Editing a nanobody against a Variovorax UPF0033 protein

The starting design is a 116-residue nanobody that lies mainly against the strands of its target, a UPF0033 domain-containing protein from Variovorax. All structures and binding outcomes here are computed predictions, with no experiment behind them.

Target: MHALLVDTRGTRCPTPLLRLRKALRRCEPGRVLELAADDPAAFIDIPRALAELPAQLFAVRDEGAYRVFVILRC

Starting nanobody: EVQLVESGGGLVQPGRSLTLSCAASGFTASDNSMGWYRQAPGKQRELVAAIKGGTTIYADSVKGRFTISRDNAKNSIYLQMNSLRPEDTALYYCAALDALVLIQYWGQGTQVTVSS

Structure prediction before any mutation:
């Protein structure tokens, strides 16, 4: 079980969240996803949406120009 | 003020073991996510292991060799590293995510070098 990259850099609301939802539907429980985003709206929208998805947020890495959300598919 | 203090790094031979410790202050480990990340020279920082509640996650490269644990009484997490390999050589960072304010905290890192 290794991290699945969901790269949403260069996109804006609602695309990062749509890609997150798609990735979660397509992976098995127990899979770790890393979602890269550079839309400031996603920095708020992603954590908020995770509360209503089969997922848990484990970490947020700040890479300067973008952030990476470390997410477990439950 | 949140502080994360790592310890336990060092130089060891391949096949040996090390235990990393991370003591947290200003932050309650049992309520939030904590974990270990590592960065080798010329490489990106990568997840090693993390713990949130009763759930643990591991990178594939360390699964079966490394074990993360938490001691709530000491507000600390640990990384037991067994069967160390040269490719485990890296700066290991303790990381904590405060889920309420969504702030990611990092320690200064502890060096682990695995070499003959």
């Amino acid at each position: 079980m290794h991290a699945l990259l969901v790269d949403t850099r260069g996109t804006r609301c609602p695309t990062p969240l749509l890609r997150l939802r798609k990735a979660l539907r397509r992976c098995e429980p127990g899979r770790v996803l890393e979602l890269a985003a550079d839309d400031p709206a996603a920095f708020i929208d992603i954590p908020r949406a995770l509360a209503e998805l089969p997922a848990q947020l484990f970490a947020v890495r700040d890479e300067g120009a973008y952030r990476v959300f470390v997410i477990l598919r439950c | 003020e949140v502080q994360l203090v790592e310890s336990g790094g060092g130089l060891v031979q391949p096949g040996r073991s090390l235990t990393l410790s991370c003591a947290a202050s200003g932050f309650t480990a049992s309520d939030n996510s904590m974990g270990w990340y590592r960065q080798a020279p010329g490489k990106q920082r990568e997840l090693v292991a993390a713990i949130k509640g009763g759930t643990t996650i591991y990178a594939d490269s360390v699964k079966g060799r490394f074990t993360i644990s938490r001691d709530n009484a000491k507000n600390s997490i640990y990384l037991q590293m067994n069967s160390l390999r040269p490719e485990d050589t890296a700066l290991y960072y303790c990381a904590a995510l405060d889920a309420l304010v969504l702030i990611q905290y990092w320690g200064q890192g502890t060096q682990v070098t695995v070499s003959s």

Numbering runs sequentially along each chain, not by an antibody scheme, and residues are the nanobody's unless assigned to the target. Ser33 of CDR1 and Ala50, Lys52, Thr55 and Ile57 of CDR2 gather around target Phe58. In CDR3, Leu97 and Gln104 lie along the same strand, while Leu102 reaches target Pro47 in a helix. Each mutant is built on and compared with the best design so far, called the reference.

The first mutant has valine in place of Ala29, which makes no lasting contact, and arginine in place of Lys52, which touches target Phe58 and hydrogen-bonds to the target's Leu57 backbone. Predicted affinity is essentially unchanged, and the reference stands. Arginine, also long and positive, reproduces lysine's contacts.

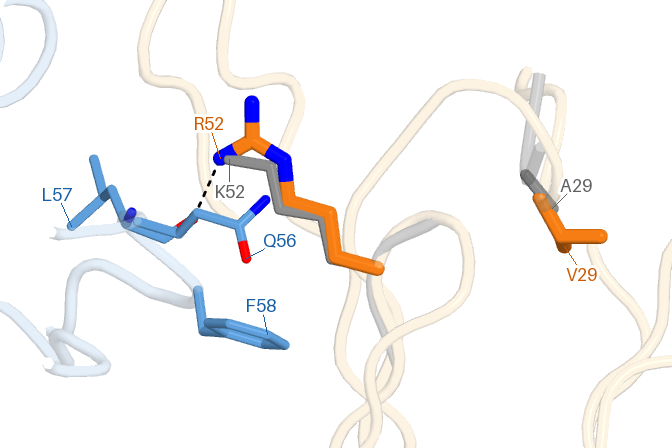
Arginine in place of Lys52 and valine in place of Ala29, with old side chains gray, new ones orange and target Gln56, Leu57 and Phe58 blue. Here and below, any dashes link polar atoms that lie close in one sampled model; the text goes by what most predictions agree on, which may be fewer bonds.

Both edits recur with leucine in place of Ile57, which rests on target Val32, Phe58 and Leu72, and alanine in place of Leu102, which meets target Pro47. Predicted affinity decreases. No reliable pose emerges, but the added pair is the likelier cause.

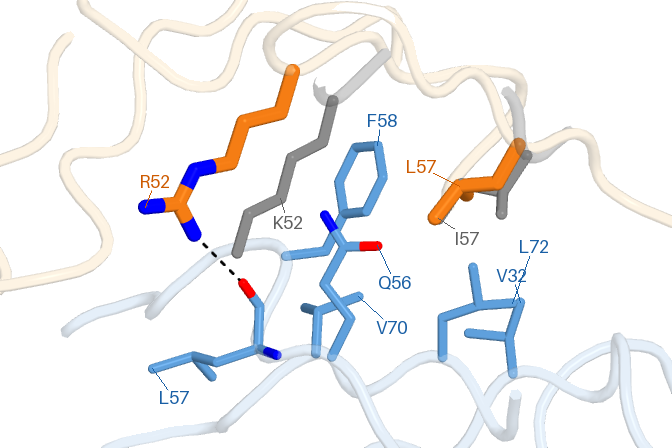
Leucine in place of Ile57 and arginine in place of Lys52, with target Val32, Phe58 and Leu72.

Leucine in place of Ile57 and alanine in place of Leu102 then alter those hydrophobic contacts by themselves. This too is predicted to impair binding. The pose is again uncertain, and either edit could be responsible.

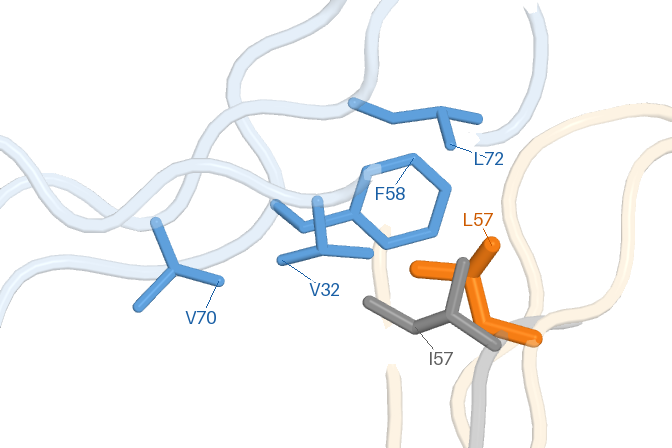
Leucine in place of Ile57, with target Val32, Phe58 and Leu72.

Next come methionine in place of Ser33 and tyrosine in place of Gln104, residues that hydrogen-bond to the target backbone at Phe58 and Val60, respectively. Predicted affinity decreases sharply. The nanobody cannot be placed reliably; larger side chains may crowd these close approaches.

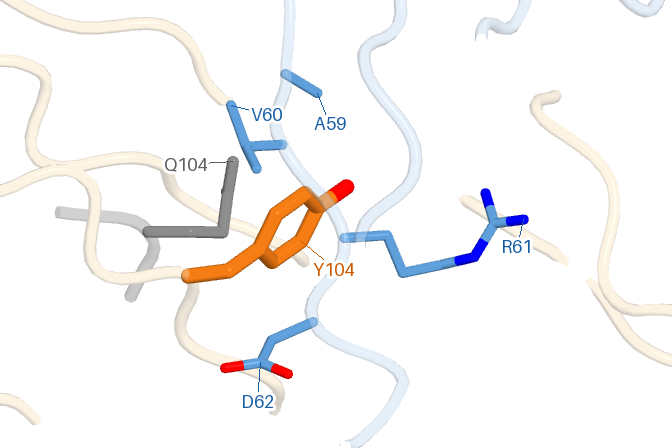
Tyrosine in place of Gln104, with target Ala59, Val60 and Arg61.

Methionine in place of Ile57 and valine in place of Leu102 revisit the contacts around target Phe58 and Pro47. The pair is predicted to impair binding, leaving the pose unresolved. Hydrophobicity alone seems insufficient at one or both positions.

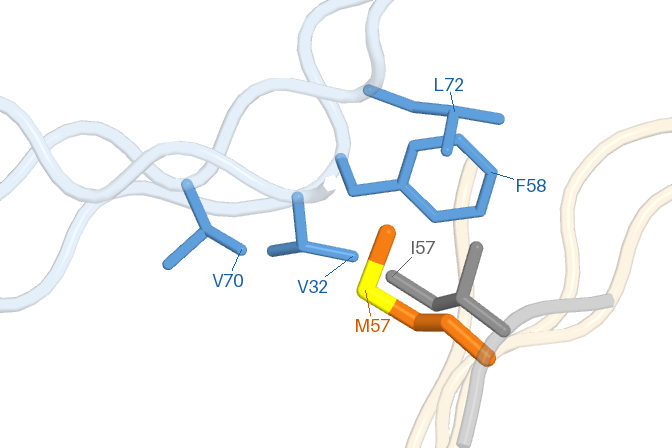
Methionine in place of Ile57, with target Val32, Phe58 and Leu72.

Another mutant carries asparagine in place of Lys52, beside target Leu57 and Phe58, and threonine in place of Val101, which has no regular partner. Predicted affinity holds about level, so neither is kept. Asparagine preserves lysine's contacts and adds a backbone hydrogen bond to target Gln56, perhaps offset by Trp106 leaving target Arg61.

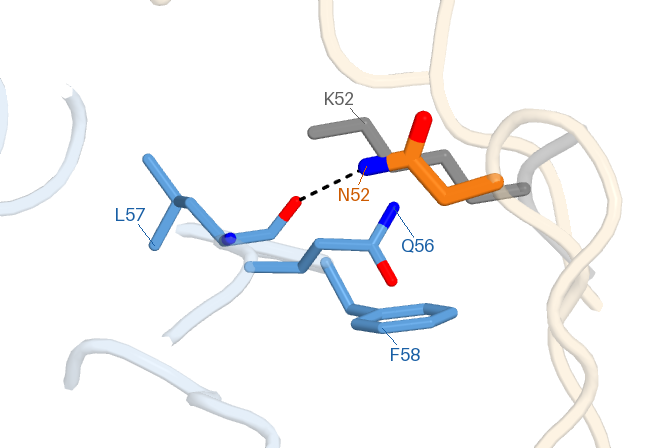
Asparagine in place of Lys52, with target Gln56, Leu57 and Phe58.

Threonine in place of Ser33 and leucine in place of Ile51, both near target Phe58, accompany isoleucine in place of Leu102 and leucine in place of Gln104, which touch target Pro47 and Val60, respectively. Predicted affinity decreases greatly, with no dependable pose. Leucine's side chain cannot hydrogen-bond as Gln104 does, one possible cause among several.

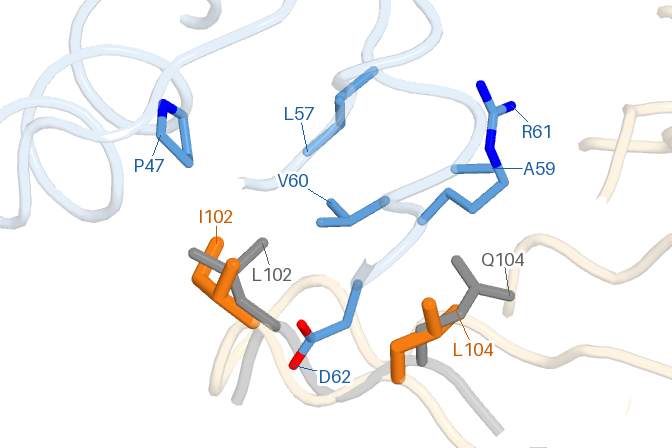
Leucine in place of Gln104 and isoleucine in place of Leu102, with target Pro47 and Val60.

Asparagines in place of Lys52 and Thr55, both against target Phe58, join arginine in place of the unengaged Leu100 and alanine in place of Leu102, on target Pro47. The combination is predicted to improve binding and becomes the reference. Both asparagines hydrogen-bond to target Gln56, and Asn55 meets target Leu72, plausibly outweighing lighter contact with target Pro47 and lost packing at target Val60 and Arg61. Arg100 finds no partner. Since Ala102 is tolerated here, changing Ile57 may explain the earlier losses involving both positions.

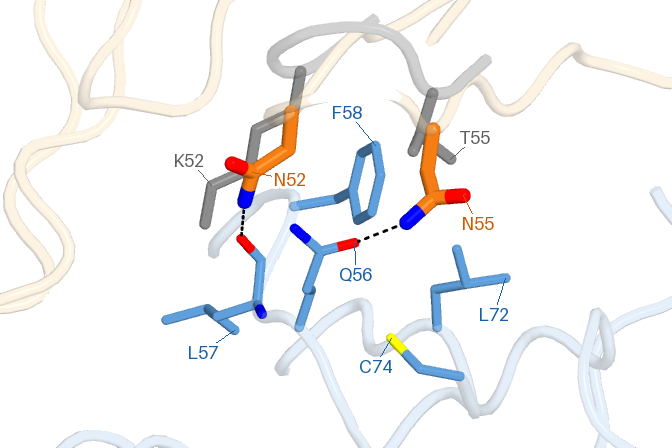
Asparagines in place of Lys52 and Thr55, with target Gln56, Phe58 and Leu72.

Leucine in place of Ser33 and methionine in place of Asn55 change residues that hydrogen-bond to target Phe58 and Gln56. They are predicted to impair binding severely. No trustworthy pose results, possibly because both trade a small polar group for nonpolar bulk.

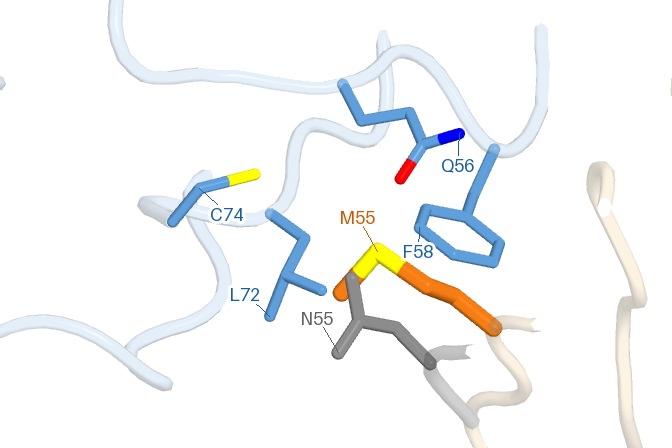
Methionine in place of Asn55, with target Gln56 and Leu72.

Around target Phe58, valines in place of Ala50 and Ile51 and leucine in place of Asn52 arrive with lysine in place of Ala59, which grazes target Met1. Predicted affinity decreases. Leu52 still packs but loses the hydrogen bonds to target Gln56 and Leu57, a likely cost, and framework contacts with target Met1 and His2 also diminish.

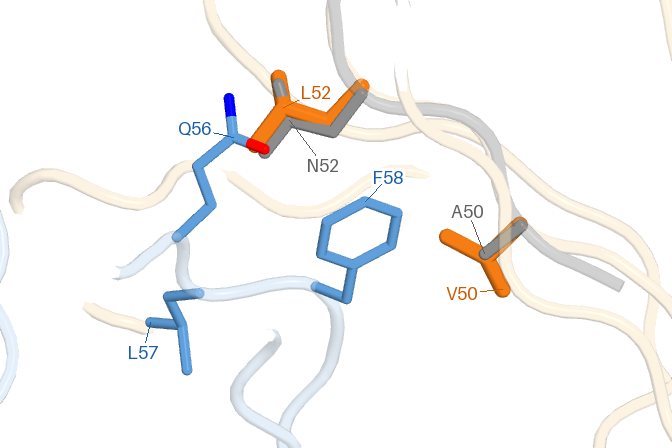
Leucine in place of Asn52 and valine in place of Ala50, with target Gln56 and Phe58.

Tyrosine in place of Asn32, which lacks a stable contact, is paired with arginine in place of Asn52, which spans target Gln56 to Phe58. Predicted affinity decreases steeply, and the pose is uncertain. Because arginine is tolerated at 52 in the first mutant, suspicion falls on the tyrosine.

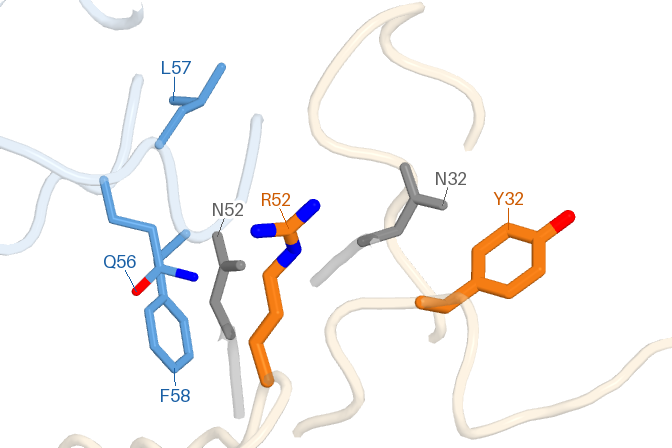
Arginine in place of Asn52 and tyrosine in place of Asn32, with target Gln56 and Phe58.

Leucines in place of Asn52 and Asn55 change both partners of target Gln56. This mutant is predicted to impair binding. Their packing survives but their hydrogen bonds vanish, suggesting that this part of the strand favors polar partners.

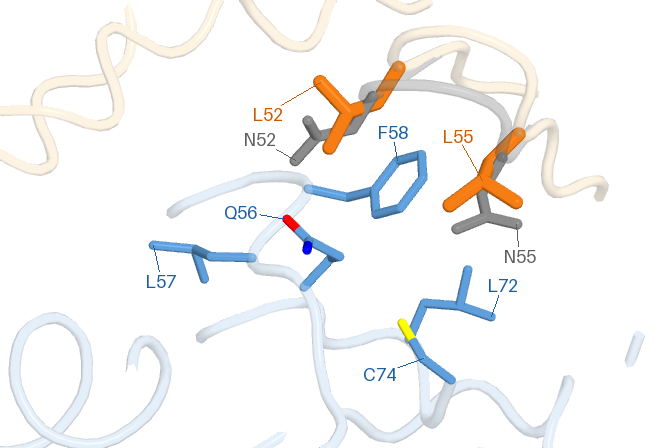
Leucines in place of Asn52 and Asn55, with target Gln56, Phe58 and Leu72.

Threonine in place of Val101 and glutamine in place of Ile103 alter CDR3 residues with no persistent contact. Predicted affinity increases, and both edits enter the reference. Thr101 only brushes target Pro47, Gln103 stays free, and Asn52 gains a hydrogen bond to target Gln56. The edited residues' contacts explain little; polar side chains may suit the loop better.

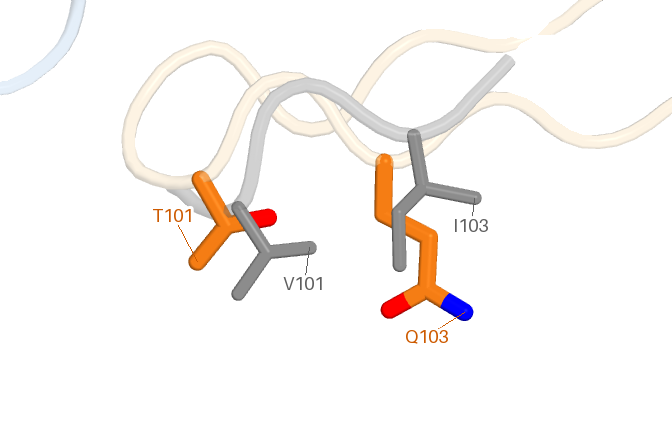
Threonine in place of Val101 and glutamine in place of Ile103.

Leucine in place of Ser33, at target Phe58, returns with asparagine in place of Leu97, which covers target Leu57 to Ala59. Together they are predicted to impair binding greatly. Without a reliable pose, a lost hydrogen bond and poorer hydrophobic cover are both plausible reasons.

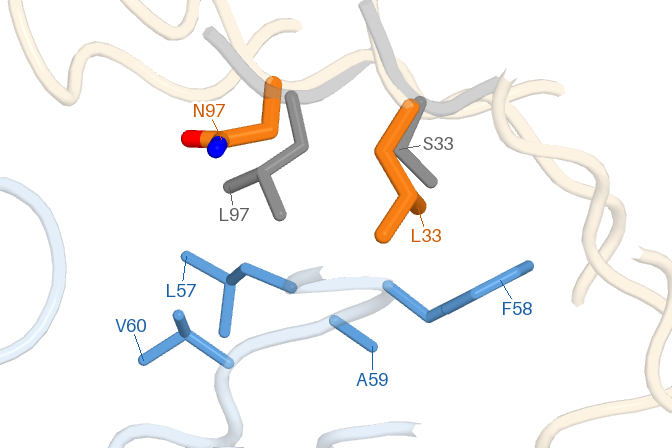
Asparagine in place of Leu97 and leucine in place of Ser33, overlaid on the reference pose with target Leu57 to Val60.

Arginine in place of Ala50 and leucine in place of Ile51, near target Phe58, join isoleucine in place of Leu97, along that strand, and arginine in place of Ala99, which skims target Pro47 and Leu57. Predicted affinity decreases markedly. The pose is undetermined, though arginine may not fit the space Ala50 occupies.

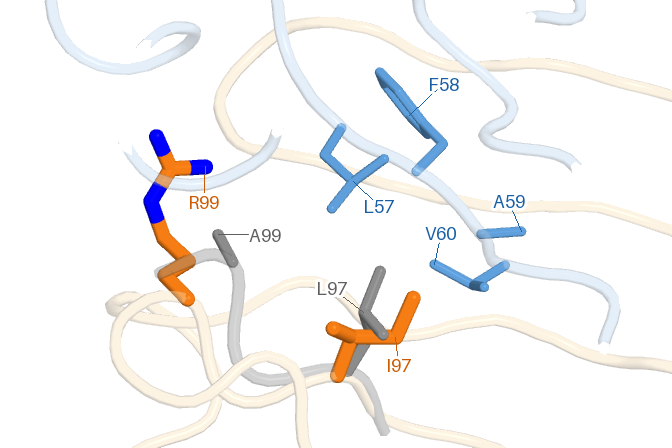
Isoleucine in place of Leu97 and arginine in place of Ala99, overlaid on the reference pose with target Leu57 to Val60.

Aspartate in place of Asn52 and phenylalanine in place of Leu97 affect contacts from target Gln56 to Ala59. This is predicted to impair binding severely, with no settled pose. Aspartate lacks asparagine's side-chain hydrogen-bond donor, and phenylalanine may be too bulky.

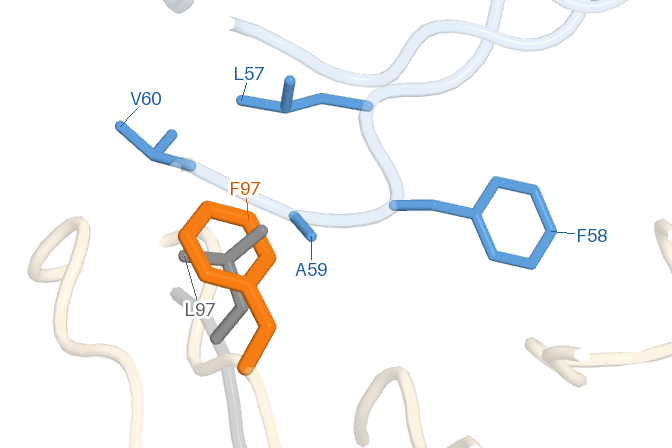
Phenylalanine in place of Leu97, with target Leu57 to Val60.

Arginine in place of Asn52 and aspartate in place of Asn55, both bonded to target Gln56, come with valine in place of Ile51, near target Phe58, and leucine in place of Ala102, on target Pro47. Predicted affinity decreases. Arg52 retains the bond to the target's Leu57 backbone, but neither it nor Asp55 hydrogen-bonds to target Gln56, which may explain the decline.

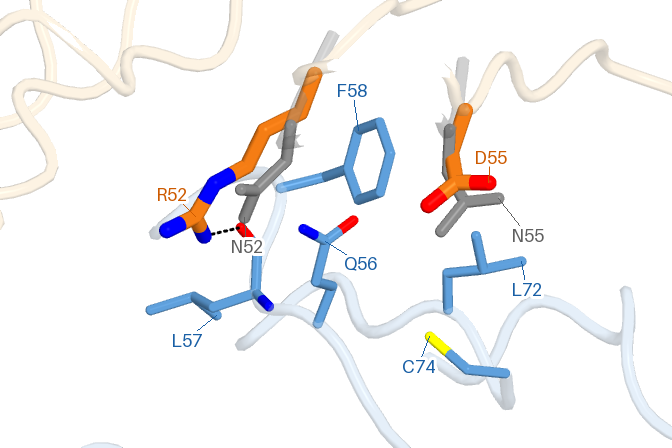
Arginine in place of Asn52 and aspartate in place of Asn55, with target Gln56, Leu57 and Leu72.

Arginine in place of Asn52, on target Gln56 to Phe58, now accompanies proline in place of Ala99, which lightly touches target Pro47 and Leu57. The pair is predicted to improve binding and is kept. Arg52 holds the target's Leu57 backbone but gives up bonding to target Gln56, which Asn55 still engages, and Leu97 leaves target Phe58. Contacts do not explain the gain; proline, touching as lightly as alanine, may stiffen CDR3.

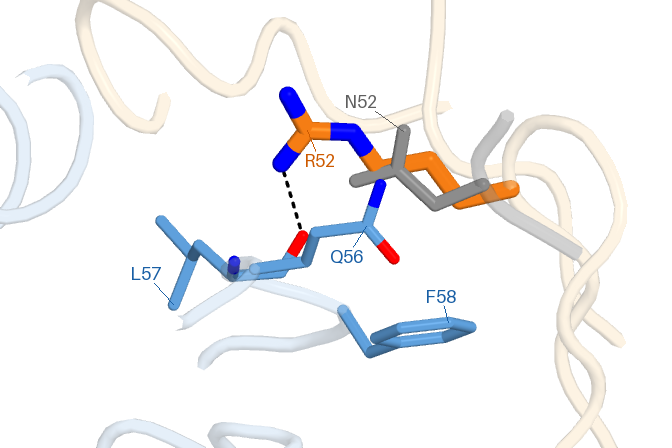
Arginine in place of Asn52, with target Gln56, Leu57 and Phe58.

This mutant is the best overall, with a confidently modelled interface and far higher predicted affinity than the start. It carries Arg52, Asn55, Pro99, Arg100, Thr101, Ala102 and Gln103.

Final nanobody: EVQLVESGGGLVQPGRSLTLSCAASGFTASDNSMGWYRQAPGKQRELVAAIRGGNTIYADSVKGRFTISRDNAKNSIYLQMNSLRPEDTALYYCAALDPRTAQQYWGQGTQVTVSS

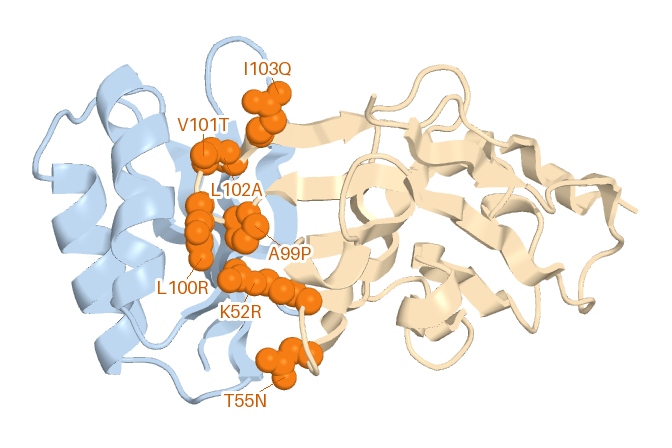
The final complex, with the target pale blue, the nanobody pale orange and side chains that differ from the start as orange spheres.

The predictions favor a binder that encloses target Phe58 and hydrogen-bonds along its strand. Small Ser33 and Ala50 sit against that residue, Ile57 and Leu97 supply aliphatic packing, and Ser33 and Gln104 engage the backbone. Position 52 suits a donor to the target's Leu57 backbone, whether lysine, asparagine or arginine, and position 55 suits an amide facing target Gln56. Framework Leu47 and Asp60 hold the target's N-terminus, while the lightly engaged stretch of CDR3 accepts proline and polar residues.

The predictions disfavor nonpolar or acidic residues at 52 and 55, larger ones at 33 and 50, and even conservative replacements of Ile57 or Leu97, as well as the loss of Gln104. Because every mutant combines edits, these preferences remain inferences.